# Fitting an antibody to the PKD domain of KIAA0319

This site on the PKD domain of human dyslexia-associated protein KIAA0319 poses a mixed chemical problem. Its strands expose hydrophobic side chains among arginines, while its loops offer acidic groups and, around glycines and alanines, accessible backbone. A binder has to cover the nonpolar surface while compensating the polar groups it takes out of water.

Target sequence: RARAGGRHVLVLPNNSITLDGSRSTDDQRIVSYLWIRDGQSPAAGDVIDGSDHSVALQLTNLVEGVYTFHLRVTDSQGASDTDTATVEVQPD

Starting antibody variable domains: VH: QVQLQESGPGLVKPSQTLSLTCSFSGFSLSTSNRVVGWIRQPSGKGLEWLAHIKSSGDINYNPSLKSRLTISKDTSKNQVSLKITSVTAADTAVYFCAHYLPQDGYFDYWGQGTLVTVSS VL: DIQMTQSTSSLSASVGDRVTITCRASQSILMELNWYQQKPGKAVKLLIYYTDFLQSGVPSRFSGSGSGTDYTLTISSLQQEDFATYFCQQSRELPWTFGQGTKLEIK

Computed backbone of the complex, before any changes:
Amino acid sequence: RARAGGRHVLVLPNNSITLDGSRSTDDQRIVSYLWIRDGQSPAAGDVIDGSDHSVALQLTNLVEGVYTFHLRVTDSQGASDTDTATVEVQPD
Amino acid sequence: QVQLQESGPGLVKPSQTLSLTCSFSGFSLSTSNRVVGWIRQPSGKGLEWLAHIKSSGDINYNPSLKSRLTISKDTSKNQVSLKITSVTAADTAVYFCAHYLPQDGYFDYWGQGTLVTVSS
Amino acid sequence: DIQMTQSTSSLSASVGDRVTITCRASQSILMELNWYQQKPGKAVKLLIYYTDFLQSGVPSRFSGSGSGTDYTLTISSLQQEDFATYFCQQSRELPWTFGQGTKLEIK
Repeated sequence: RARAGGRHVLVLPNNSITLDGSRSTDDQRIVSYLWIRDGQSPAAGDVIDGSDHSVALQLTNLVEGVYTFHLRVTDSQGASDTDTATVEVQPD
Repeated sequence: QVQLQESGPGLVKPSQTLSLTCSFSGFSLSTSNRVVGWIRQPSGKGLEWLAHIKSSGDINYNPSLKSRLTISKDTSKNQVSLKITSVTAADTAVYFCAHYLPQDGYFDYWGQGTLVTVSS
Repeated sequence: DIQMTQSTSSLSASVGDRVTITCRASQSILMELNWYQQKPGKAVKLLIYYTDFLQSGVPSRFSGSGSGTDYTLTISSLQQEDFATYFCQQSRELPWTFGQGTKLEIK
């Protein structure tokens, strides 16, 4: 089961966050984590060091808006599951 | 709104260098983390990714064509350029530029394409 | 390089039909598969990203599915404006590669 961490709120000038997928579980070993930005999210924010393919997504330089990220986990048998996290970035 | 438009020579003779320009608006390669890439489509054939350049200046080329490709950007003009050297008839295609974010592997906005014909 | 194959190059259908277009990868791409629509004289349009996420502004009659090496694009009730060529593309590894396309024609 994918576990993306639910809803987060940031208030500018704080514009960095880590989304943690480590609570994801599976009967089989999870072999892949992929964080997918929902297309309705602002086209801002930087992914650090390919972390969108890691258990923890590291984001910087977020701007005001609501971001949706989908965490897809895939097990050793090729089965996948998806969960969603949101980051709301509010003005100061 | 992201918009891209290709311009090119229309007709190029074999062995010459093909030069293409992608002009874009709605984003910047100097102040945001964006990618502009080039894709081509020979007549009656599928799409072939050629190269991309990121806001950071990082570049990747399709290995099958790398020796003939040069991509560059002019961030003050919101332009990206592609050169293909030593062209042959196999380089006849419609050339597209497209936008994506560095973390995304999909091209969310495309130009309309420009036809380049290599003919003597 | 990962090869993408769309075994059907042309497909005839009528308005209102359910249409399925298939795409196969030469190795597992872990659902990093995107779909595009191309009409003559128009910019290529993204439809589906990462197998099953619908791009904003794309009608809900479009959907995607698949895993491993086998992927499908489905149009649940074909409309007149859906007659076009459809391409799949993998984003698992560079170079990005595309299928050869499937042209959807009016019957």

All structures here, and all verdicts on whether binding improves, weakens or holds, come from computation rather than measurement. The prefixes H: and L: mark the antibody's heavy and light chains, and unprefixed residues belong to the target. Numbering runs sequentially along each chain, without an antibody scheme. Each trial modifies the template, the best design so far, and is compared with it.

Initially, the light chain covers target Leu34, Ile36, His70 and Arg72, while the heavy chain meets Arg37 and the loop from Ala43 to Val47.

## CDR-L1 beside target Leu34

In trial 1, L:L30H/L:E32N underperforms the template in silico. L:Leu30 only grazes target Ser32, and L:Glu32 rests against Leu34, but neither new residue keeps a lasting contact. Asparagine may be too short to reach, although the two effects cannot be separated. Gains elsewhere, including a salt bridge from H:Asp108 to Arg37, do not compensate.

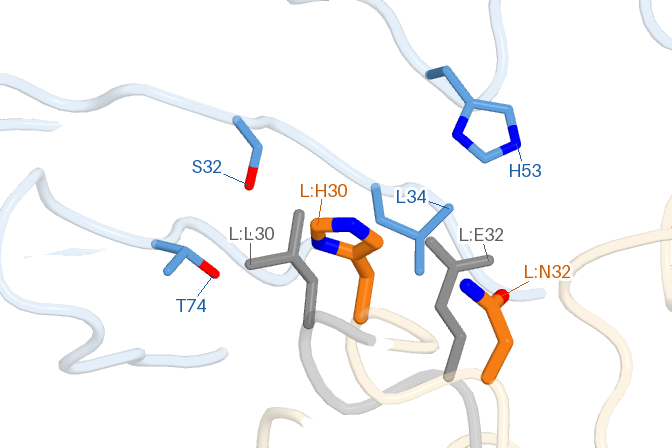
L:L30H/L:E32N is shown with old side chains in gray, new ones in orange, and target Ser32, Leu34, His53 and Thr74 in blue. Throughout, dashed lines are the polar contacts of just the one model drawn; the description keeps to bonds found in a majority of the models.

## The heavy chain at target Arg37 and Ala43

Trial 2, H:L101I, leaves predicted affinity about the same. In CDR-H3, leucine touches both Arg37 and Ala43, whereas isoleucine, which branches nearer the backbone, keeps only Ala43. H:Asn33 trades its hold on Asp46 for a hydrogen bond to the Gly45 backbone, and L:Glu32 leaves Leu34. The template stays unchanged.

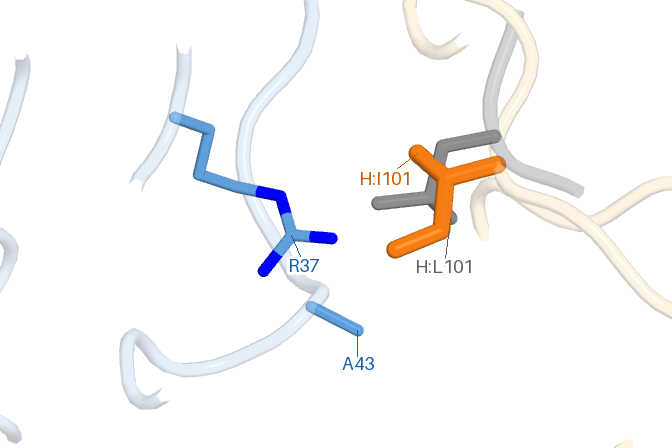
H:L101I is shown with target Arg37 and Ala43.

H:R34M, in trial 3, also makes little computed difference and is not kept. Methionine cannot reproduce the arginine's hydrogen bond to the Ala43 backbone, and H:Leu101 loses its contacts too. That hydrogen bond appears dispensable in this template.

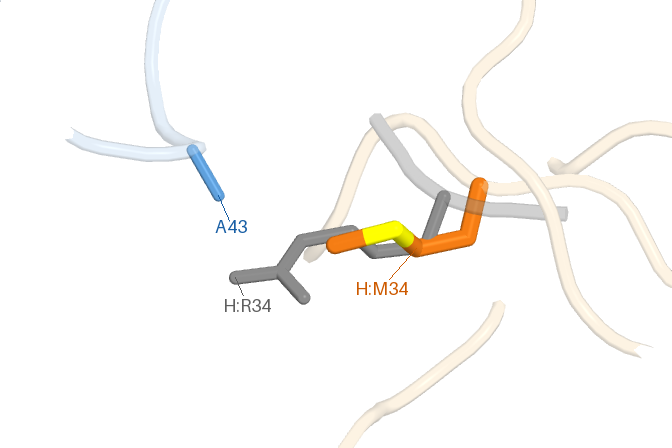
H:R34M is shown with target Ala43.

With H:L101Y/L:L30D in trial 4, predicted affinity falls. Tyrosine meets Arg37 and Ala43 as leucine does, and the aspartate turns a marginal contact with target Ser32 into a hydrogen bond. H:Asn33 switches its hydrogen bond from Asp46 to Gly45. The ring's bulk or the cost of desolvating aspartate could be responsible, but the contacts do not settle it.

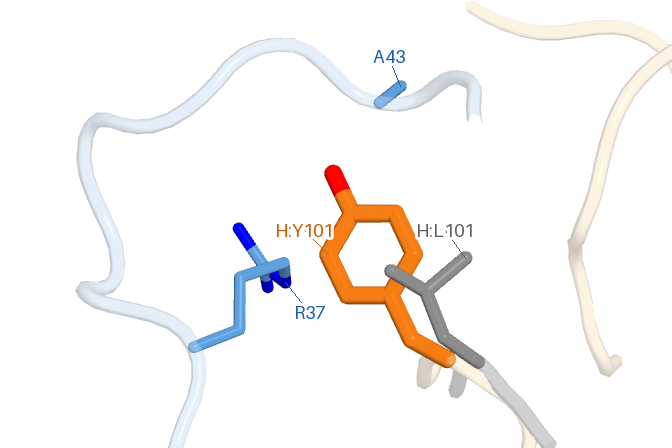
H:L101Y is shown with target Arg37 and Ala43.

## The strand face and neighboring CDR-H3

Trial 5 combines L:M31D/L:F53Y and is expected to hurt binding greatly. In the template, L:Met31 lies along Arg72 and hydrogen-bonds to it through its own backbone, while L:Phe53 covers Ile36 and His70. The variant cannot be placed reliably on the target, so its contacts are unknown. Both replacements add polarity, which may suit this packing poorly.

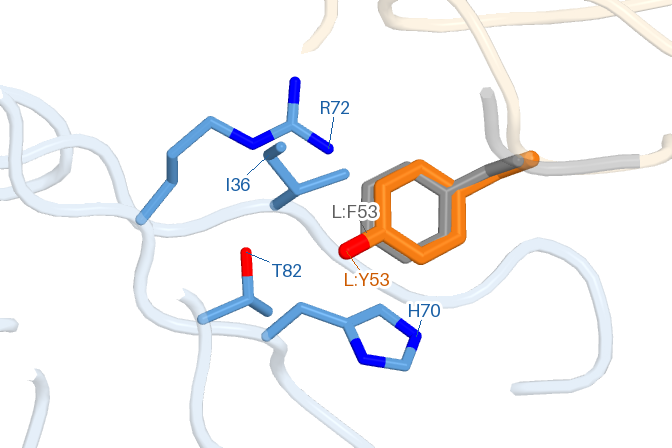
L:F53Y is shown with target Ile36, His70, Arg72 and Thr82.

For H:L101M/L:F53N in trial 6, predicted affinity falls sharply, and the binding geometry is again uncertain. A small amide is unlikely to cover Ile36 and His70 as a phenyl ring does, though the flexible methionine, replacing leucine beside Arg37 and Ala43, may contribute.

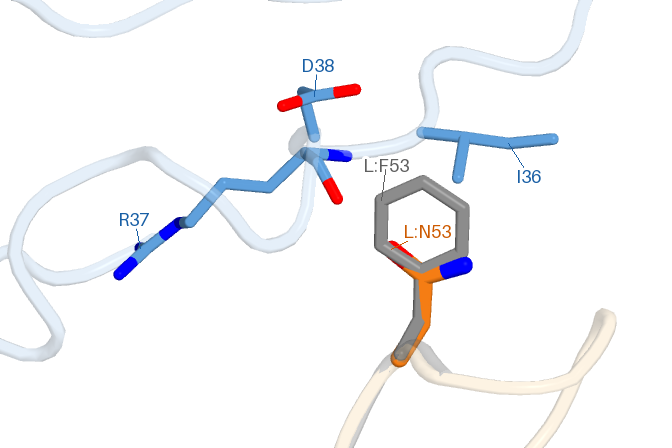
L:F53N is shown with target Ile36, Arg37 and Asp38, with the old binder laid onto the new pose.

Trial 7, L:M31L/L:E32Y, underperforms by a wide margin in silico. It alters the residues lying against Arg72 and Leu34, and no dependable arrangement emerges. A branched side chain and a large ring may fit less easily than the flexible originals.

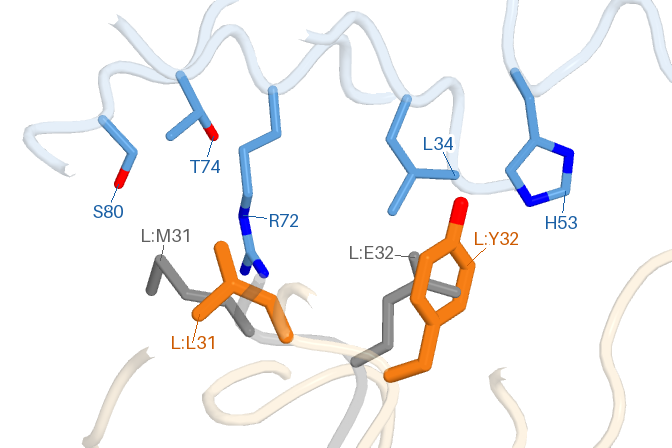
L:M31L/L:E32Y is shown with target Leu34, His53, Arg72, Thr74 and Ser80.

H:L101F/L:L30D lowers predicted affinity in trial 8. Phenylalanine retains leucine's contacts with Arg37 and Ala43, while the aspartate merely brushes Leu34. H:Ser32 and H:Asn33 bond to the Ala44 backbone, but H:Asn33 releases Asp46 and L:Glu32 loses Leu34. Since trial 4 also pairs an aromatic ring with L:L30D, either feature could explain both losses.

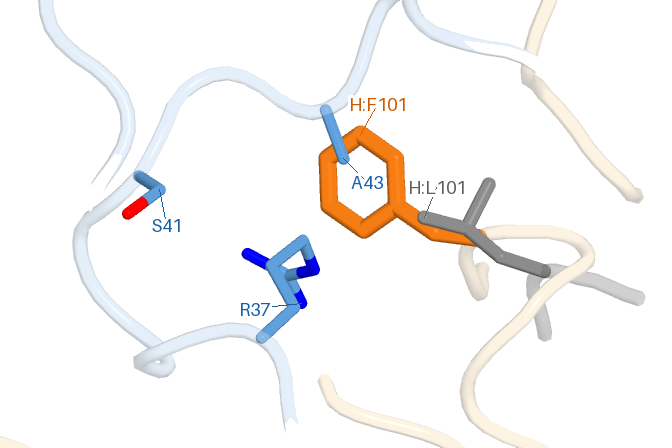
H:L101F is shown with target Arg37, Ser41 and Ala43.

## CDR-H3 and target His53

Trial 9 introduces H:Y100R/H:G105R, and predicted affinity rises. H:Gly105 has no side chain and no stable contact, whereas arginine reaches His53, lying against it and forming a hydrogen bond. A long aliphatic stem ending in hydrogen-bond donors suits such a polar ring. H:Gln103 also gains contact with Arg37. Neither residue at heavy position 100 engages the target steadily, so H:Arg105 offers the more visible explanation, but its effect is not isolated. Both replacements enter the template.

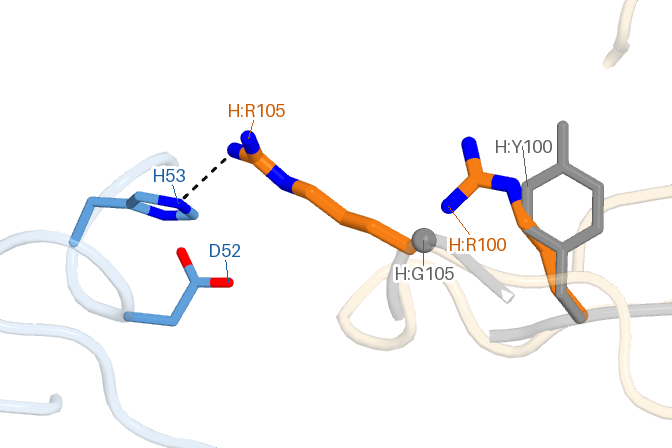
H:Y100R/H:G105R is shown with target Asp52 and His53.

## CDR-L2 and target Arg72

In trial 10, L:D52Y is expected to hurt binding. The aspartate forms a salt bridge with Arg72, while tyrosine leans on that arginine and hydrogen-bonds to Thr82. H:Leu101 also loses Arg37. The charge pair seems worth more than the ring's new contacts, and the template keeps aspartate.

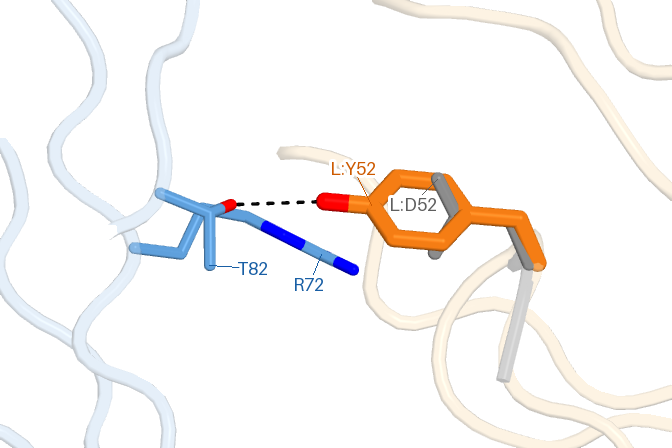
L:D52Y is shown with target Arg72 and Thr82.

## The heavy-chain loops around target Ala43

Trial 11 applies H:L101I to the arginine-bearing template and outperforms it in silico. As in trial 2, isoleucine keeps Ala43 and gives up Arg37, and H:Asn33 bonds to the Gly45 backbone. This time H:Gln103 also leaves Arg37 to hydrogen-bond to the Trp35 backbone and lie against target Asp52. The benefit may come from how the altered loop settles around isoleucine, which would explain why the same replacement is neutral earlier. It is carried forward.

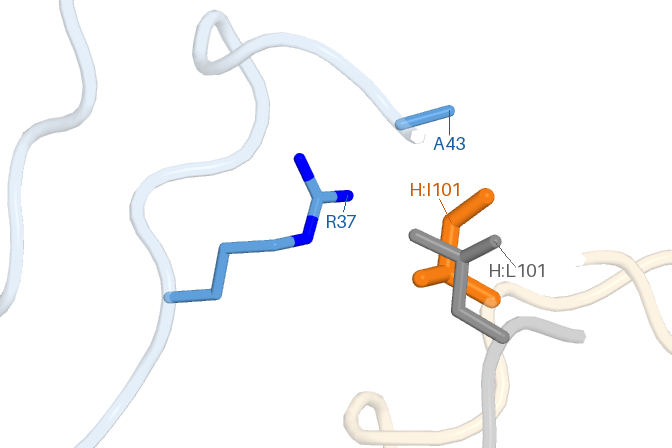
H:L101I is shown with target Arg37 and Ala43.

H:T31S/H:P102T, in trial 12, is expected to help slightly. Neither position holds a target contact before or after. However, H:Ser32 gains a hydrogen bond to Asp46 and H:Asn33 gains one to the Ala43 backbone, while L:Met31 loses its backbone bond to Arg72. Removing a methyl group and proline's ring constraint may let the loops adjust. Both replacements join the template.

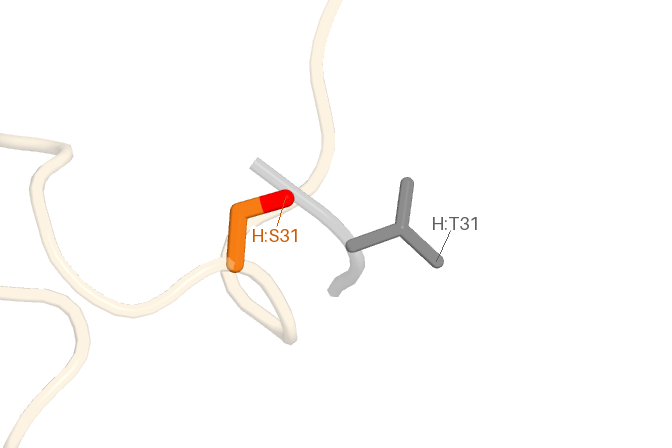
H:T31S is shown with no target residue close enough to be drawn.

## The light chain at target Arg72 and Gln40

With L:M31L/L:S56Y in trial 13, predicted affinity falls. Leucine still touches Arg72, and tyrosine makes fuller contact with Gln40 than serine does, so the contacts do not explain the loss. L:M31L also appears in trial 7, but neither trial tests it alone.

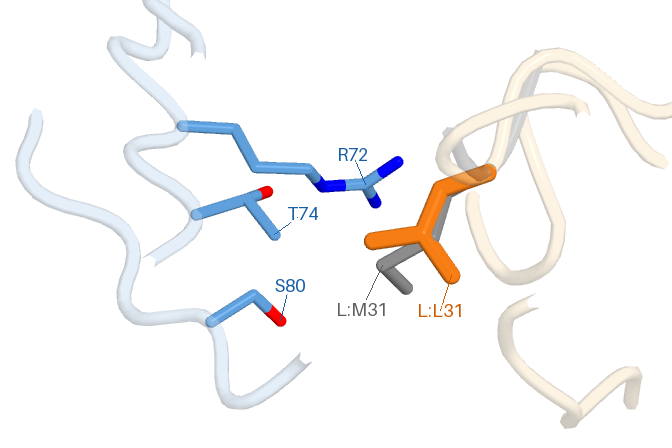
L:M31L is shown with target Arg72, Thr74 and Ser80.

## Side chains facing target Ala43 and Ile36

Trial 14, H:I101Y, underperforms severely in silico. Tyrosine touches Ala43 as isoleucine does, but the gains of trial 11 disappear: H:Asn33 loses Gly45, and H:Gln103 loses target Trp35 and Asp52. H:Gln103 turns to Arg37 and Ala43, and H:Arg105 forms a salt bridge with target Asp52, without making up the difference. The ring probably displaces its neighbors from more favorable positions.

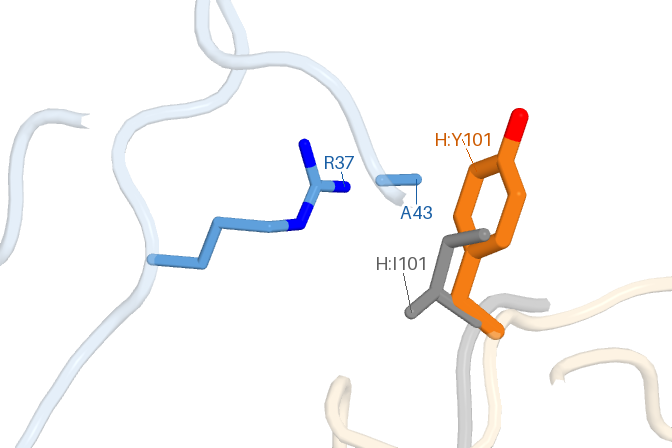
H:I101Y is shown with target Arg37 and Ala43.

In trial 15, H:R34F lowers predicted affinity. The arginine only skims Ala43 in this template, and phenylalanine sits more fully against it. H:Asn33 gains packing with Ala43 and Ala44 but loses its Gly45 bond, while H:Gln103 exchanges target Trp35 and Asp52 for Phe69. Added packing seems a poor trade for those backbone hydrogen bonds.

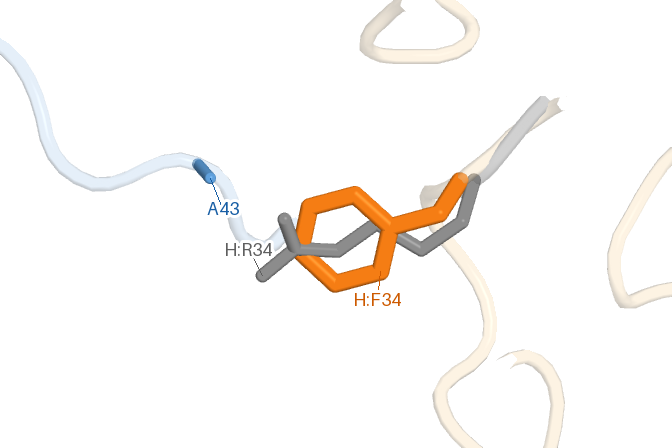
H:R34F is shown with target Ala43.

Trial 16 tests H:R34Q, which is also expected to hurt. Glutamine stays at the fringe of Ala43, yet H:Ser32 loses Asp46 and H:Gln103 again loses target Trp35 and Asp52. In return, H:Ile101 reaches Arg37 and H:Arg105 pairs with target Asp52. H:Arg34 may support the surrounding loops in this template, although methionine is tolerated in the starting one.

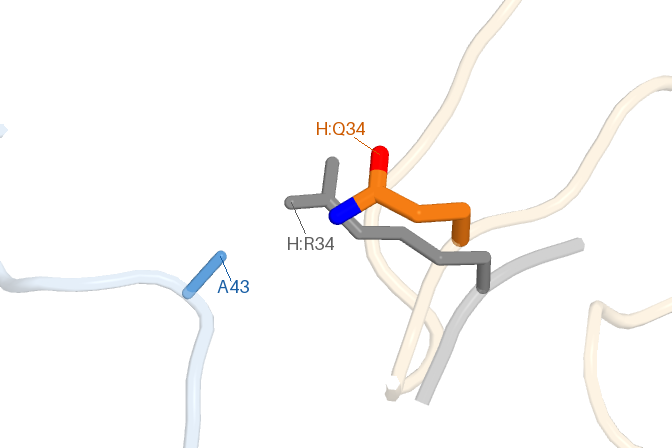
H:R34Q is shown with target Ala43.

H:R34Q/H:N60Y underperforms the template in silico in trial 17. Glutamine again scarcely reaches Ala43, and heavy position 60 has no lasting contact with either side chain. Hydrogen bonds vanish between H:Ser32 and Asp46, H:Arg105 and His53, and L:Tyr49 and Gly39. These losses apparently outweigh H:Ile101 touching Arg37 and L:Met31 regaining its bond to Arg72.

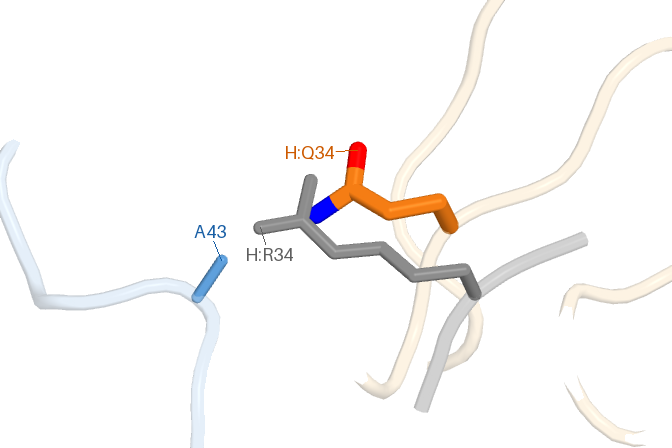
H:R34Q is shown beside target Ala43.

Trial 18 makes H:I101E/L:F53Y, and predicted affinity falls steeply. Glutamate exchanges the Ala43 contact for a salt bridge with Arg37, and tyrosine still covers Ile36 and His70. However, H:Asn33 and H:Gln103 lose their bonds to the target backbone. H:Lys54 pairs with Asp49, but H:Asp58 also approaches that negative charge. A new salt bridge thus guarantees little, though neither replacement can be blamed alone.

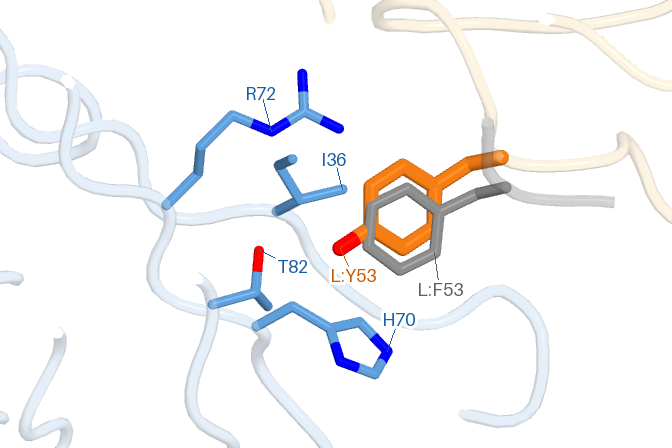
L:F53Y is shown with target Ile36, His70, Arg72 and Thr82.

## The whole interface

The best design is the template from trial 12, carrying H:T31S/H:Y100R/H:L101I/H:P102T/H:G105R and an unchanged light chain. It far outperforms the starting antibody in silico, with moderate confidence in the modelled interface.

Final sequence: VH: QVQLQESGPGLVKPSQTLSLTCSFSGFSLSSSNRVVGWIRQPSGKGLEWLAHIKSSGDINYNPSLKSRLTISKDTSKNQVSLKITSVTAADTAVYFCAHRITQDRYFDYWGQGTLVTVSS VL: DIQMTQSTSSLSASVGDRVTITCRASQSILMELNWYQQKPGKAVKLLIYYTDFLQSGVPSRFSGSGSGTDYTLTISSLQQEDFATYFCQQSRELPWTFGQGTKLEIK

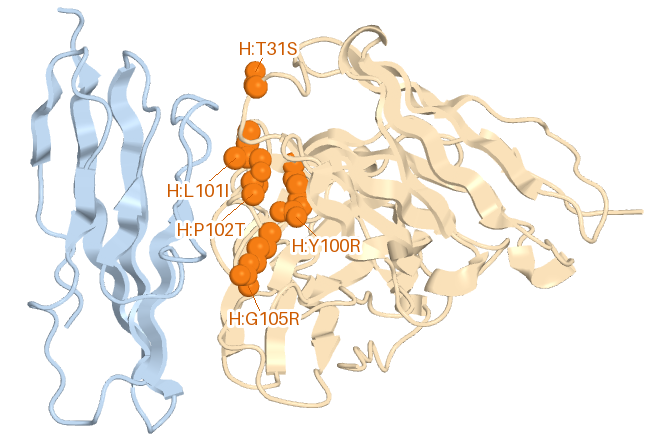
The final complex is shown with the target in pale blue, the binder in pale orange and side chains that differ from the start as orange spheres.

On the strands, the predictions favor aromatic cover with matched charges beside it. L:Tyr49, L:Tyr50 and L:Phe53 spread over Leu34, Ile36 and His70, while the carboxylates of L:Asp52 and H:Asp104 pair with Arg72 and Arg37, respectively. Flexible L:Met31 lies along Arg72, and L:Glu32 touches Leu34 and bonds to His53. Of these, L:Tyr49, L:Tyr50 and H:Asp104 are never varied, so their importance is inferred from contacts alone.

Along the target's loops, the predictions favor compact, hydrophobic H:Ile101 against Ala43 and long H:Arg105, introduced with H:Arg100, against His53. Polar H:Ser32, H:Asn33 and H:Gln103 supply hydrogen bonds to Asp46 and to exposed backbone.

They argue against an aromatic ring at heavy position 101, phenylalanine or glutamine in place of H:Arg34, and trading away the charge of L:Asp52. More polar replacements for L:Phe53 and changes to CDR-L1 also look unfavorable, though these are tested only in pairs. Above all, they favor side chains that fit while leaving their neighbors' hydrogen bonds to the target backbone intact.